User: A phenylalanine on a strand near the C terminus of an archaeal MoaD family protein lies in the site that this nanobody is modelled to cover. How does the nanobody sit around it?

Target: MGVHVMVKVKVKFFASLRDKYKVREVEVDCDGGLESLMHSLDSKVKGVRRDLFDDEKRTVKDNVLFLLNGVNVKTMKEPIRFKDGDIVSIFPPIAGG

Starting nanobody: QVQLQESGGGLVQAGGSLRLSCAASGRTASRLAYGWFRQAPGKEREFVTAISRDGGSTNYADSVKGRFTISRDNAKNTAYLQMNSLKPEDTAVYYCAGLEYRKGDGWKLTEYWGQGTQVTVSS

Backbone model:
Amino acid sequence: MGVHVMVKVKVKFFASLRDKYKVREVEVDCDGGLESLMHSLDSKVKGVRRDLFDDEKRTVKDNVLFLLNGVNVKTMKEPIRFKDGDIVSIFPPIAGG
Amino acid sequence: QVQLQESGGGLVQAGGSLRLSCAASGRTASRLAYGWFRQAPGKEREFVTAISRDGGSTNYADSVKGRFTISRDNAKNTAYLQMNSLKPEDTAVYYCAGLEYRKGDGWKLTEYWGQGTQVTVSS
């Protein structure tokens, strides 16, 4: 069994998310997958997975703008694979008021 | 390195429309994701809308959804905010933000802000 190489991802929150979580950005380690990222992020920012991740679809909620280095992950044709030094930018959801 | 210039603000009657522009200049202006924010007197700046760097995805605050549309013209390095069915509560200074993503040993993000343009909606 080899050692898994974790990647460092900087997650930046924008607008009302900064107020809600009381943090502008956090750095997390993950295995490169979205669920791993959300798990690590939730351990540092309680409630973020519930707020931003759709467990049924196993991806970010449709109403969340989730940018990987400026590109919306919902438009990517390939599964998300984070690399060391990536920046995730998250804007608040629009559904449910 | 990037400068943002808003335009298109003004006075308009309730129910009217305005189109704001945010022209980006500078070497890396083509790498921006854009956002619009607004600040009414005595209130904190609030999110209005954003568009991804590739233009493929948008997000809107609930208070403007269905009335406002963000778009971008990458040939002109400009983002637009079409505001329809304006209400007095939309009165605010509207700020354009640009998010510049640069790749080096890792990614770096720089936030740029315009100086704002006043929108006043009278009843």

Model: That residue is the target's F91, and the binder meets it with framework F47, CDR2 A50 and CDR3 L99. The site also includes the target's strand residues F14, L67, I87 and S89, and a loop from N69 to N72. Numbering is sequential along each chain, with no antibody scheme. All structures here are generated by a model, and the effects on binding are computed from them rather than measured.

User: What does W107P do in the binder's CDR3?

Model: W107P is predicted to bind worse than the starting design. The tryptophan rests against the target's N69, G85, D86 and I87, and its backbone hydrogen-bonds to that of G85. The mutant cannot be placed reliably. Proline has neither a broad aromatic ring nor a backbone NH, and either loss could matter.

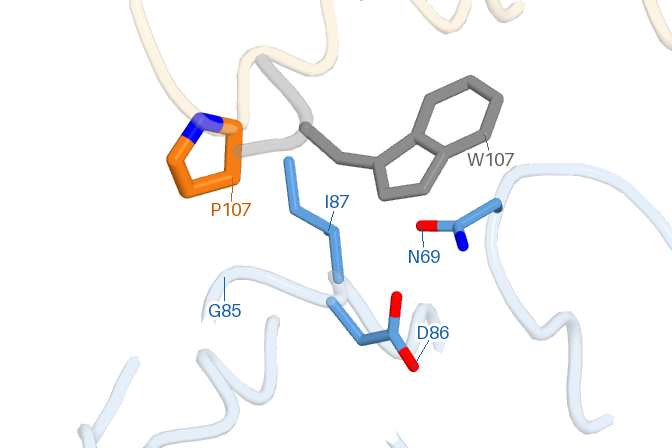
W107P, with the old side chain in gray, the new one in orange, and target residues N69, G85, D86 and I87 in blue. Dashes in these pictures mark polar contacts in a single prediction; the text follows the consensus of the predictions, so the two can differ.

User: And L109V, in the same loop?

Model: L109V is computed to be unfavorable, so the starting design stays. Leucine lies against the target's K12 and I87, while the valine mutant has no dependable binding geometry. Valine is also hydrophobic, but may be too short to reach them.

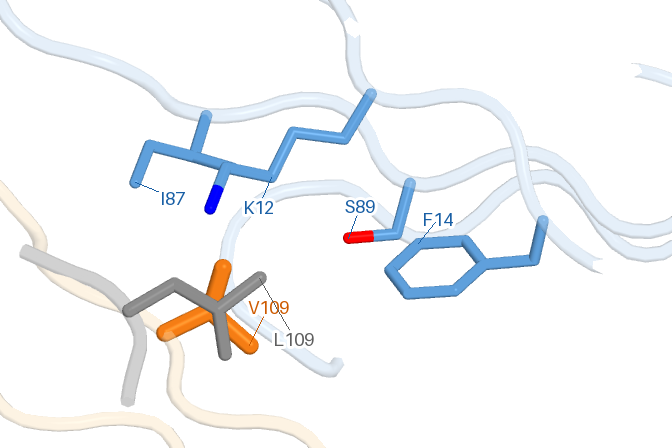
L109V beside target residues K12, F14, I87 and S89.

User: How about A33V in CDR1?

Model: A33V is predicted to bind far better and becomes the best design so far. Alanine only grazes the target's L67, whereas valine packs against both L67 and G70. Its extra methyl groups probably fill a gap over this nonpolar surface.

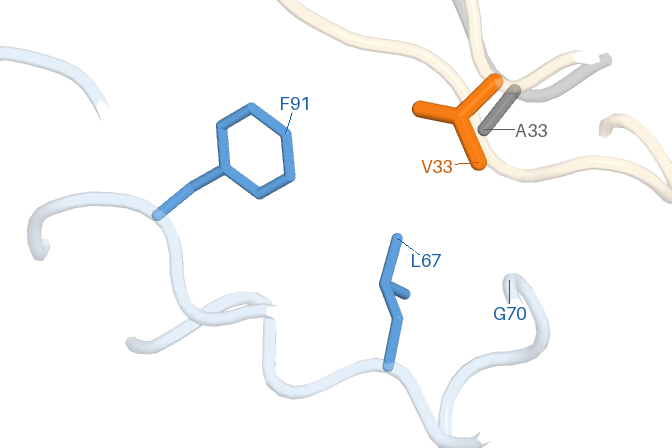
A33V with target residues L67, G70 and F91.

User: With V33 in place, what does S52H do in CDR2?

Model: S52H is predicted to be harmful and is dropped. Serine makes only faint contact with the target's L67 and G70. Histidine gains a hydrogen bond to the G70 backbone and leans on V71, but the binder's neighboring R53 loses its packing on G70 and its hydrogen bonds to the N69 and G70 backbones. The new contacts seem to be worth less than those they displace.

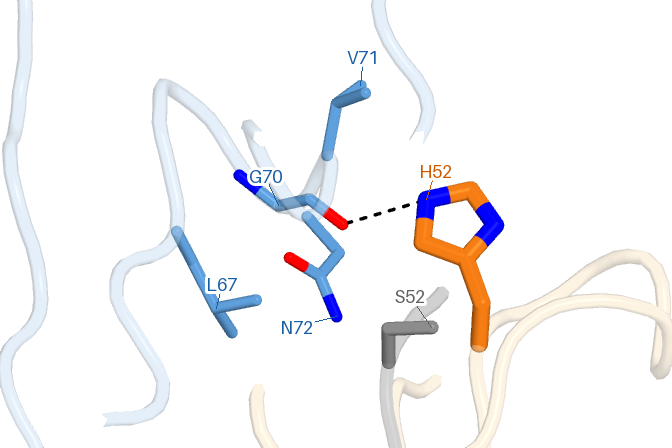
S52H among target residues L67, G70, V71 and N72.

User: What happens with Y101R in CDR3?

Model: Y101R is predicted to bind far worse than the best design so far. Tyrosine lies against the target's N69 and G70 and hydrogen-bonds to S89. Arginine yields no trustworthy complex, perhaps because a flexible, charged chain cannot replace a flat ring with a polar tip.

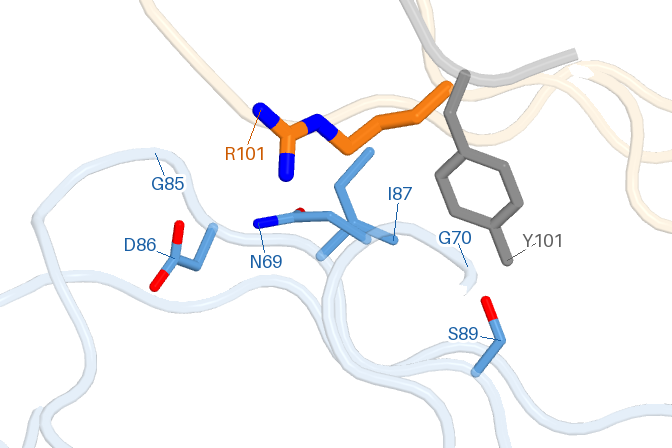
Y101R laid onto the earlier design's pose, with target residues N69, G70, I87 and S89.

User: And E111I, further along CDR3?

Model: E111I is computed to be strongly unfavorable. The glutamate forms salt bridges with the target's R18 and R24 and touches F14. The mutant's placement is uncertain, but isoleucine cannot pair with arginine, which is a likely cause.

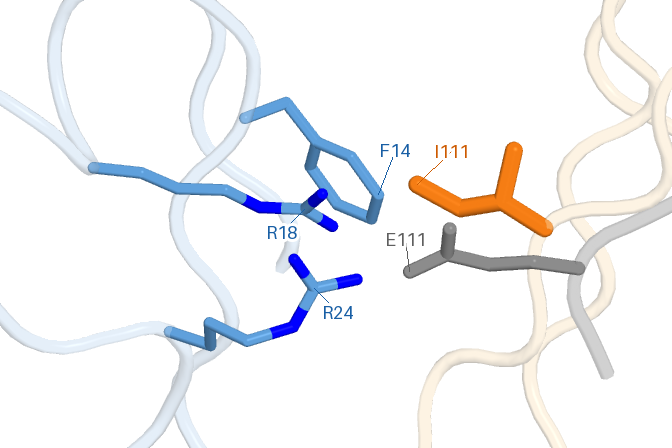
E111I overlaid on the earlier design's pose, near target residues F14, R18 and R24.

User: What about L99Y, also in CDR3?

Model: L99Y is predicted to be helpful, and it joins A33V in the best design so far. Tyrosine packs against the target's F14 and F91 just as leucine does, while the binder's E111 loses its contact with F14. An aromatic ring may suit these phenylalanines better, though the unchanged partners leave that an inference.

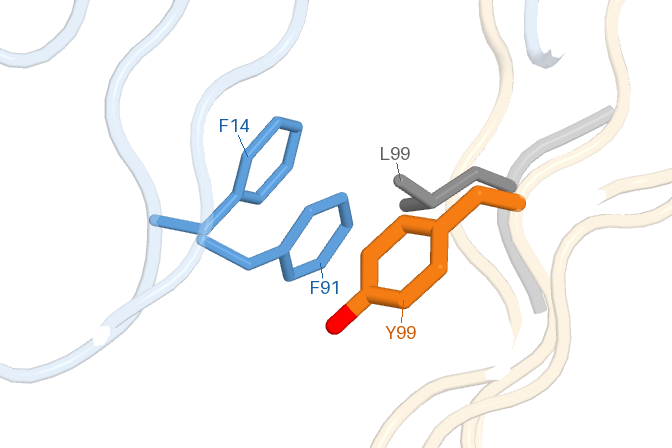
L99Y next to target residues F14 and F91.

User: On that background, how does Y101K fare?

Model: Y101K is predicted to be very harmful. It removes the ring that meets the target's N69 and G70 and the hydroxyl available to S89, and no reliable arrangement emerges. Like arginine, lysine offers length and charge where the site seems to favor a flat surface.

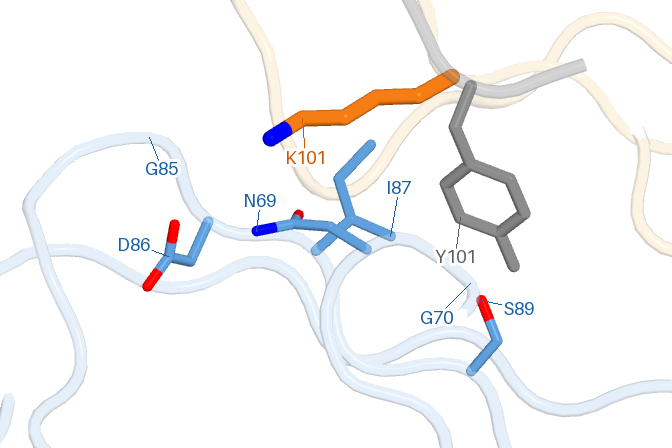
Y101K set on the earlier design's pose, with target residues N69, G70, I87 and S89.

User: What does D54Y do in CDR2?

Model: With D54Y, the nanobody is predicted to bind far worse. Aspartate only brushes the target's V71 and T75, yet the tyrosine mutant cannot be positioned with confidence. Such light contacts do not explain so large an effect.

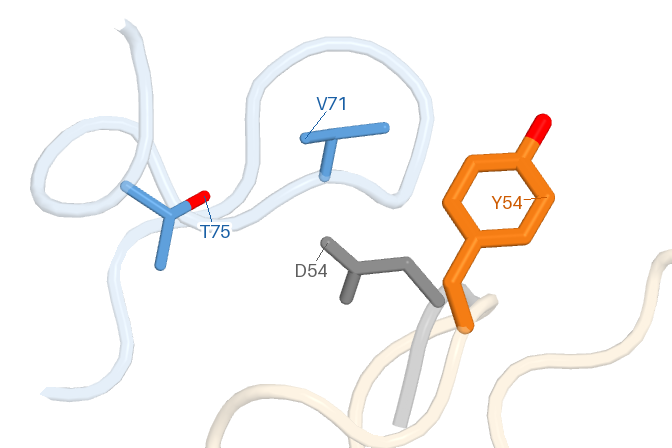
D54Y beside target residues V71 and T75.

User: And D54S, a small residue at the same position?

Model: D54S is also computed to be strongly unfavorable, with no settled complex to compare against aspartate's glancing contact with the target's V71 and T75. Bulk alone cannot account for both mutants. The aspartate's charge, or its influence on the CDR2 turn, may be what matters.

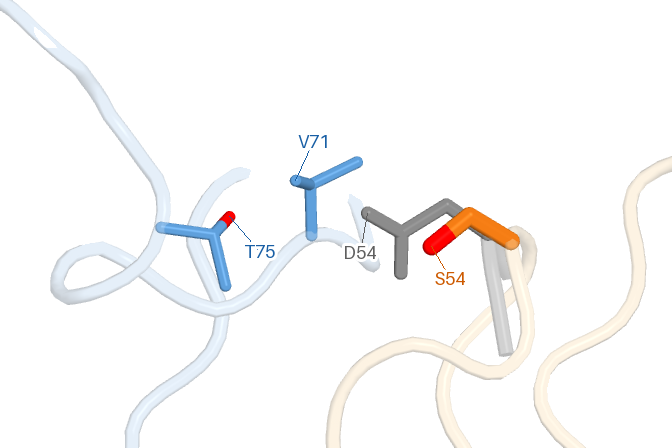
D54S laid onto the earlier design's pose, near target residues V71 and T75.

User: How does E111Q compare with the best design so far?

Model: E111Q is predicted to bind far worse. In this background the glutamate forms a salt bridge with the target's R18, and the glutamine mutant has no clear placement. Glutamine keeps nearly the same shape without the charge, so this result and E111I both point to the negative charge.

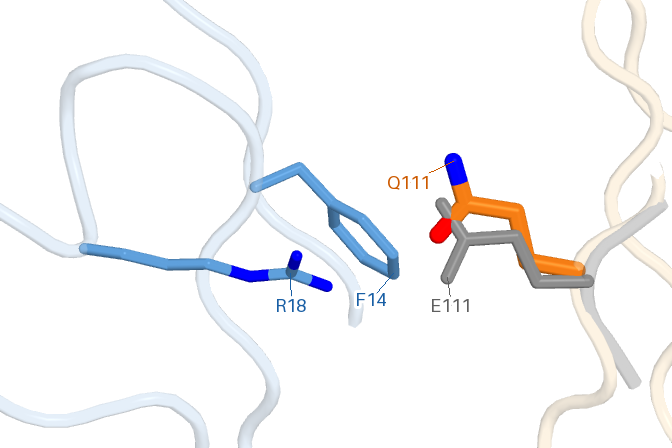
E111Q overlaid on the earlier design's pose, with target residues F14 and R18.

User: What about L109Y?

Model: L109Y is predicted to be very harmful. Leucine here sits against the target's K12 and F14, and tyrosine leaves the binding geometry unresolved. With both a smaller and a larger replacement disfavored, the position appears to need something close to leucine's size and shape.

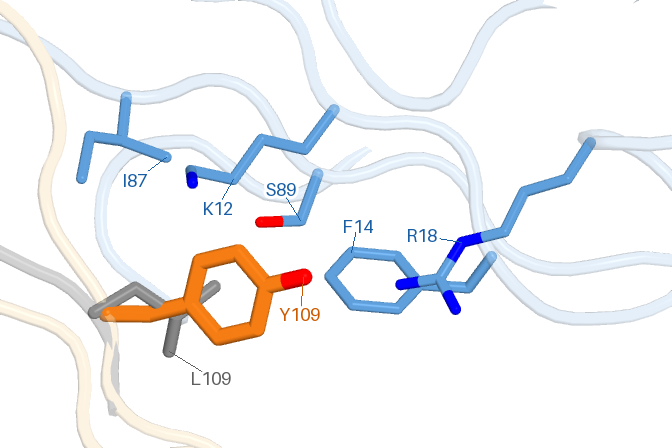
L109Y set on the earlier design's pose, among target residues K12, F14, R18, I87 and S89.

User: And Y101V?

Model: Y101V is computed to be highly unfavorable, and it gives no credible complex. Valine's side chain cannot hydrogen-bond to the target's S89 and probably covers less of N69 and G70. Since it is neutral, added charge cannot be the whole problem at this position.

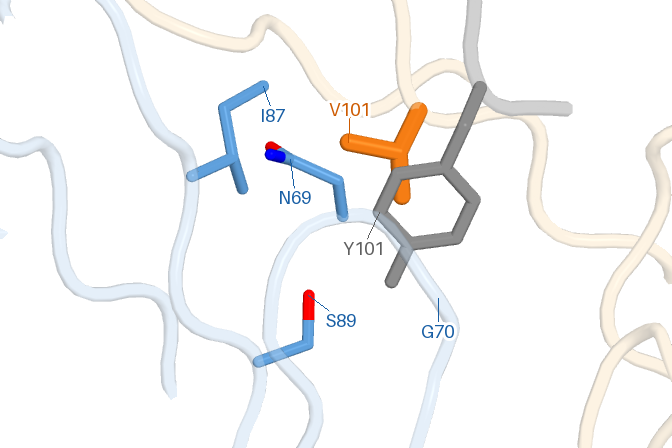
Y101V laid onto the earlier design's pose, with target residues N69, G70, I87 and S89.

User: What does V33D do in CDR1?

Model: The V33D mutant is predicted to bind far worse, so valine stays. Valine now nestles against the target's L67, G70 and F91, while the mutant's position is undetermined. Burying a carboxylate there would probably strip its water without offering a partner, which fits the gain from alanine to valine being hydrophobic.

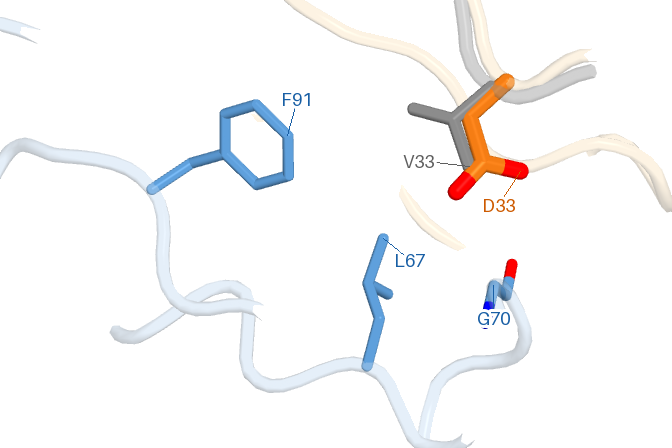
V33D overlaid on the earlier design's pose, near target residues L67, G70 and F91.

User: How about N59D in CDR2?

Model: N59D is predicted to be very harmful. Asparagine touches the target's L65 and hydrogen-bonds to the backbones of N63 and P92. The aspartate mutant has no reliable fit. Its shape is similar, but it lacks the amide NH2 that can donate to backbone carbonyls, and its charge may repel them.

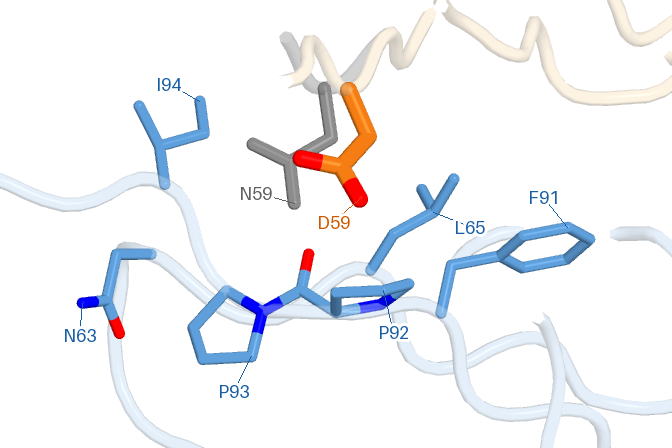
N59D with target residues N63, L65, F91, P92, P93 and I94.

User: And S57G, in the same loop?

Model: S57G is predicted to bind better and is carried forward with A33V and L99Y. Serine packs against the target's N72 and hydrogen-bonds to it, whereas glycine merely skims L65 and N72. The gains appear elsewhere: the binder's G56 backbone bonds to N72, its D54 bonds to the target's T75, and its F47 settles against the target's A15. Glycine's flexibility may let the loop seat more closely.

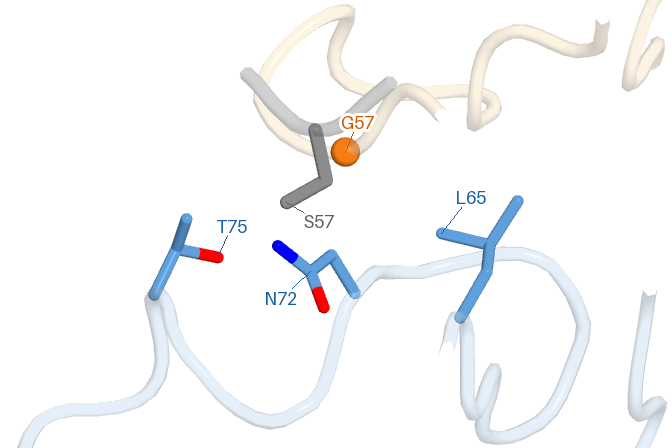
S57G beside target residues L65, N72 and T75.

User: What does R53K do nearby?

Model: R53K is predicted to be harmless, with about the same outcome as the best design so far, which keeps its arginine. Both residues hydrogen-bond to the backbone of the target's N69, pack against G70 and pair with it backbone to backbone. These contacts apparently do not require arginine's guanidinium group.

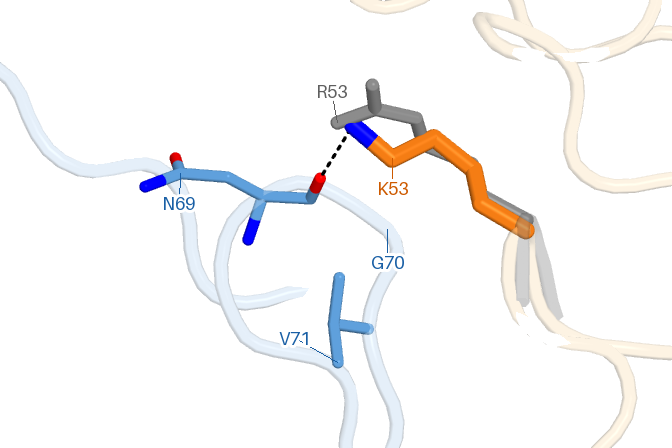
R53K with target residues N69, G70 and V71.

User: How does Y101T fare?

Model: Y101T is computed to be strongly unfavorable. Tyrosine here covers the target's N69, G70 and I87 and bonds to S89, while the threonine mutant cannot be placed with any certainty. Threonine has a hydroxyl too, but presumably holds it too close to the backbone and offers too little surface.

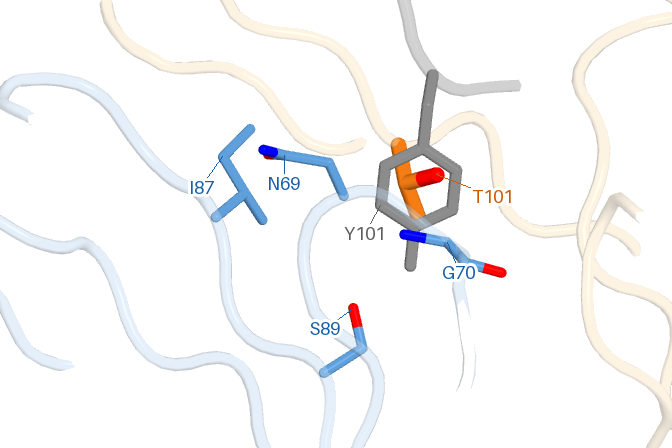
Y101T among target residues N69, G70, I87 and S89.

User: Which design is best overall?

Model: It is A33V+L99Y+S57G, which is predicted to bind far better than the start and has a confidently modelled interface.

Its sequence: QVQLQESGGGLVQAGGSLRLSCAASGRTASRLVYGWFRQAPGKEREFVTAISRDGGGTNYADSVKGRFTISRDNAKNTAYLQMNSLKPEDTAVYYCAGYEYRKGDGWKLTEYWGQGTQVTVSS

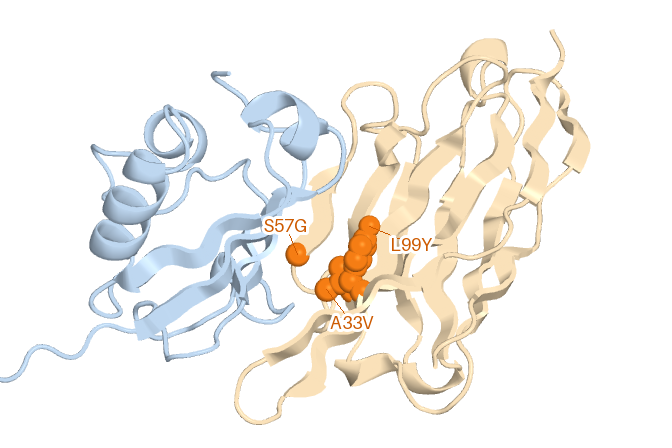
The whole final complex, with the target in pale blue, the binder in pale orange and the side chains that differ from the start as orange spheres.

User: What does this target want from a binder?

Model: The predictions favor close hydrophobic cover over the target's F14, L67 and F91. The binder supplies it with valine at 33 and tyrosine at 99, supported by F47 and A50. In CDR3, they favor a tyrosine at 101 that packs while reaching the target's S89, a tryptophan at 107 over N69 and I87, and a leucine at 109 against K12 and I87.

Along the target's loops, the favored contacts are largely hydrogen bonds involving backbone. Binder position 53 takes arginine or lysine, 59 prefers asparagine's amide to a carboxylate, and small residues at 52 and 57 seem to let their neighbors engage. The predictions also favor keeping the binder's D54 and E111 acidic, although E111's earlier salt bridge to the target's R18 is not among the final modelled contacts.

They disfavor aspartate at binder positions 33 and 59, histidine at 52, proline at 107, resizing the leucine at 109, and trading the ring at 101 for a short or positively charged side chain.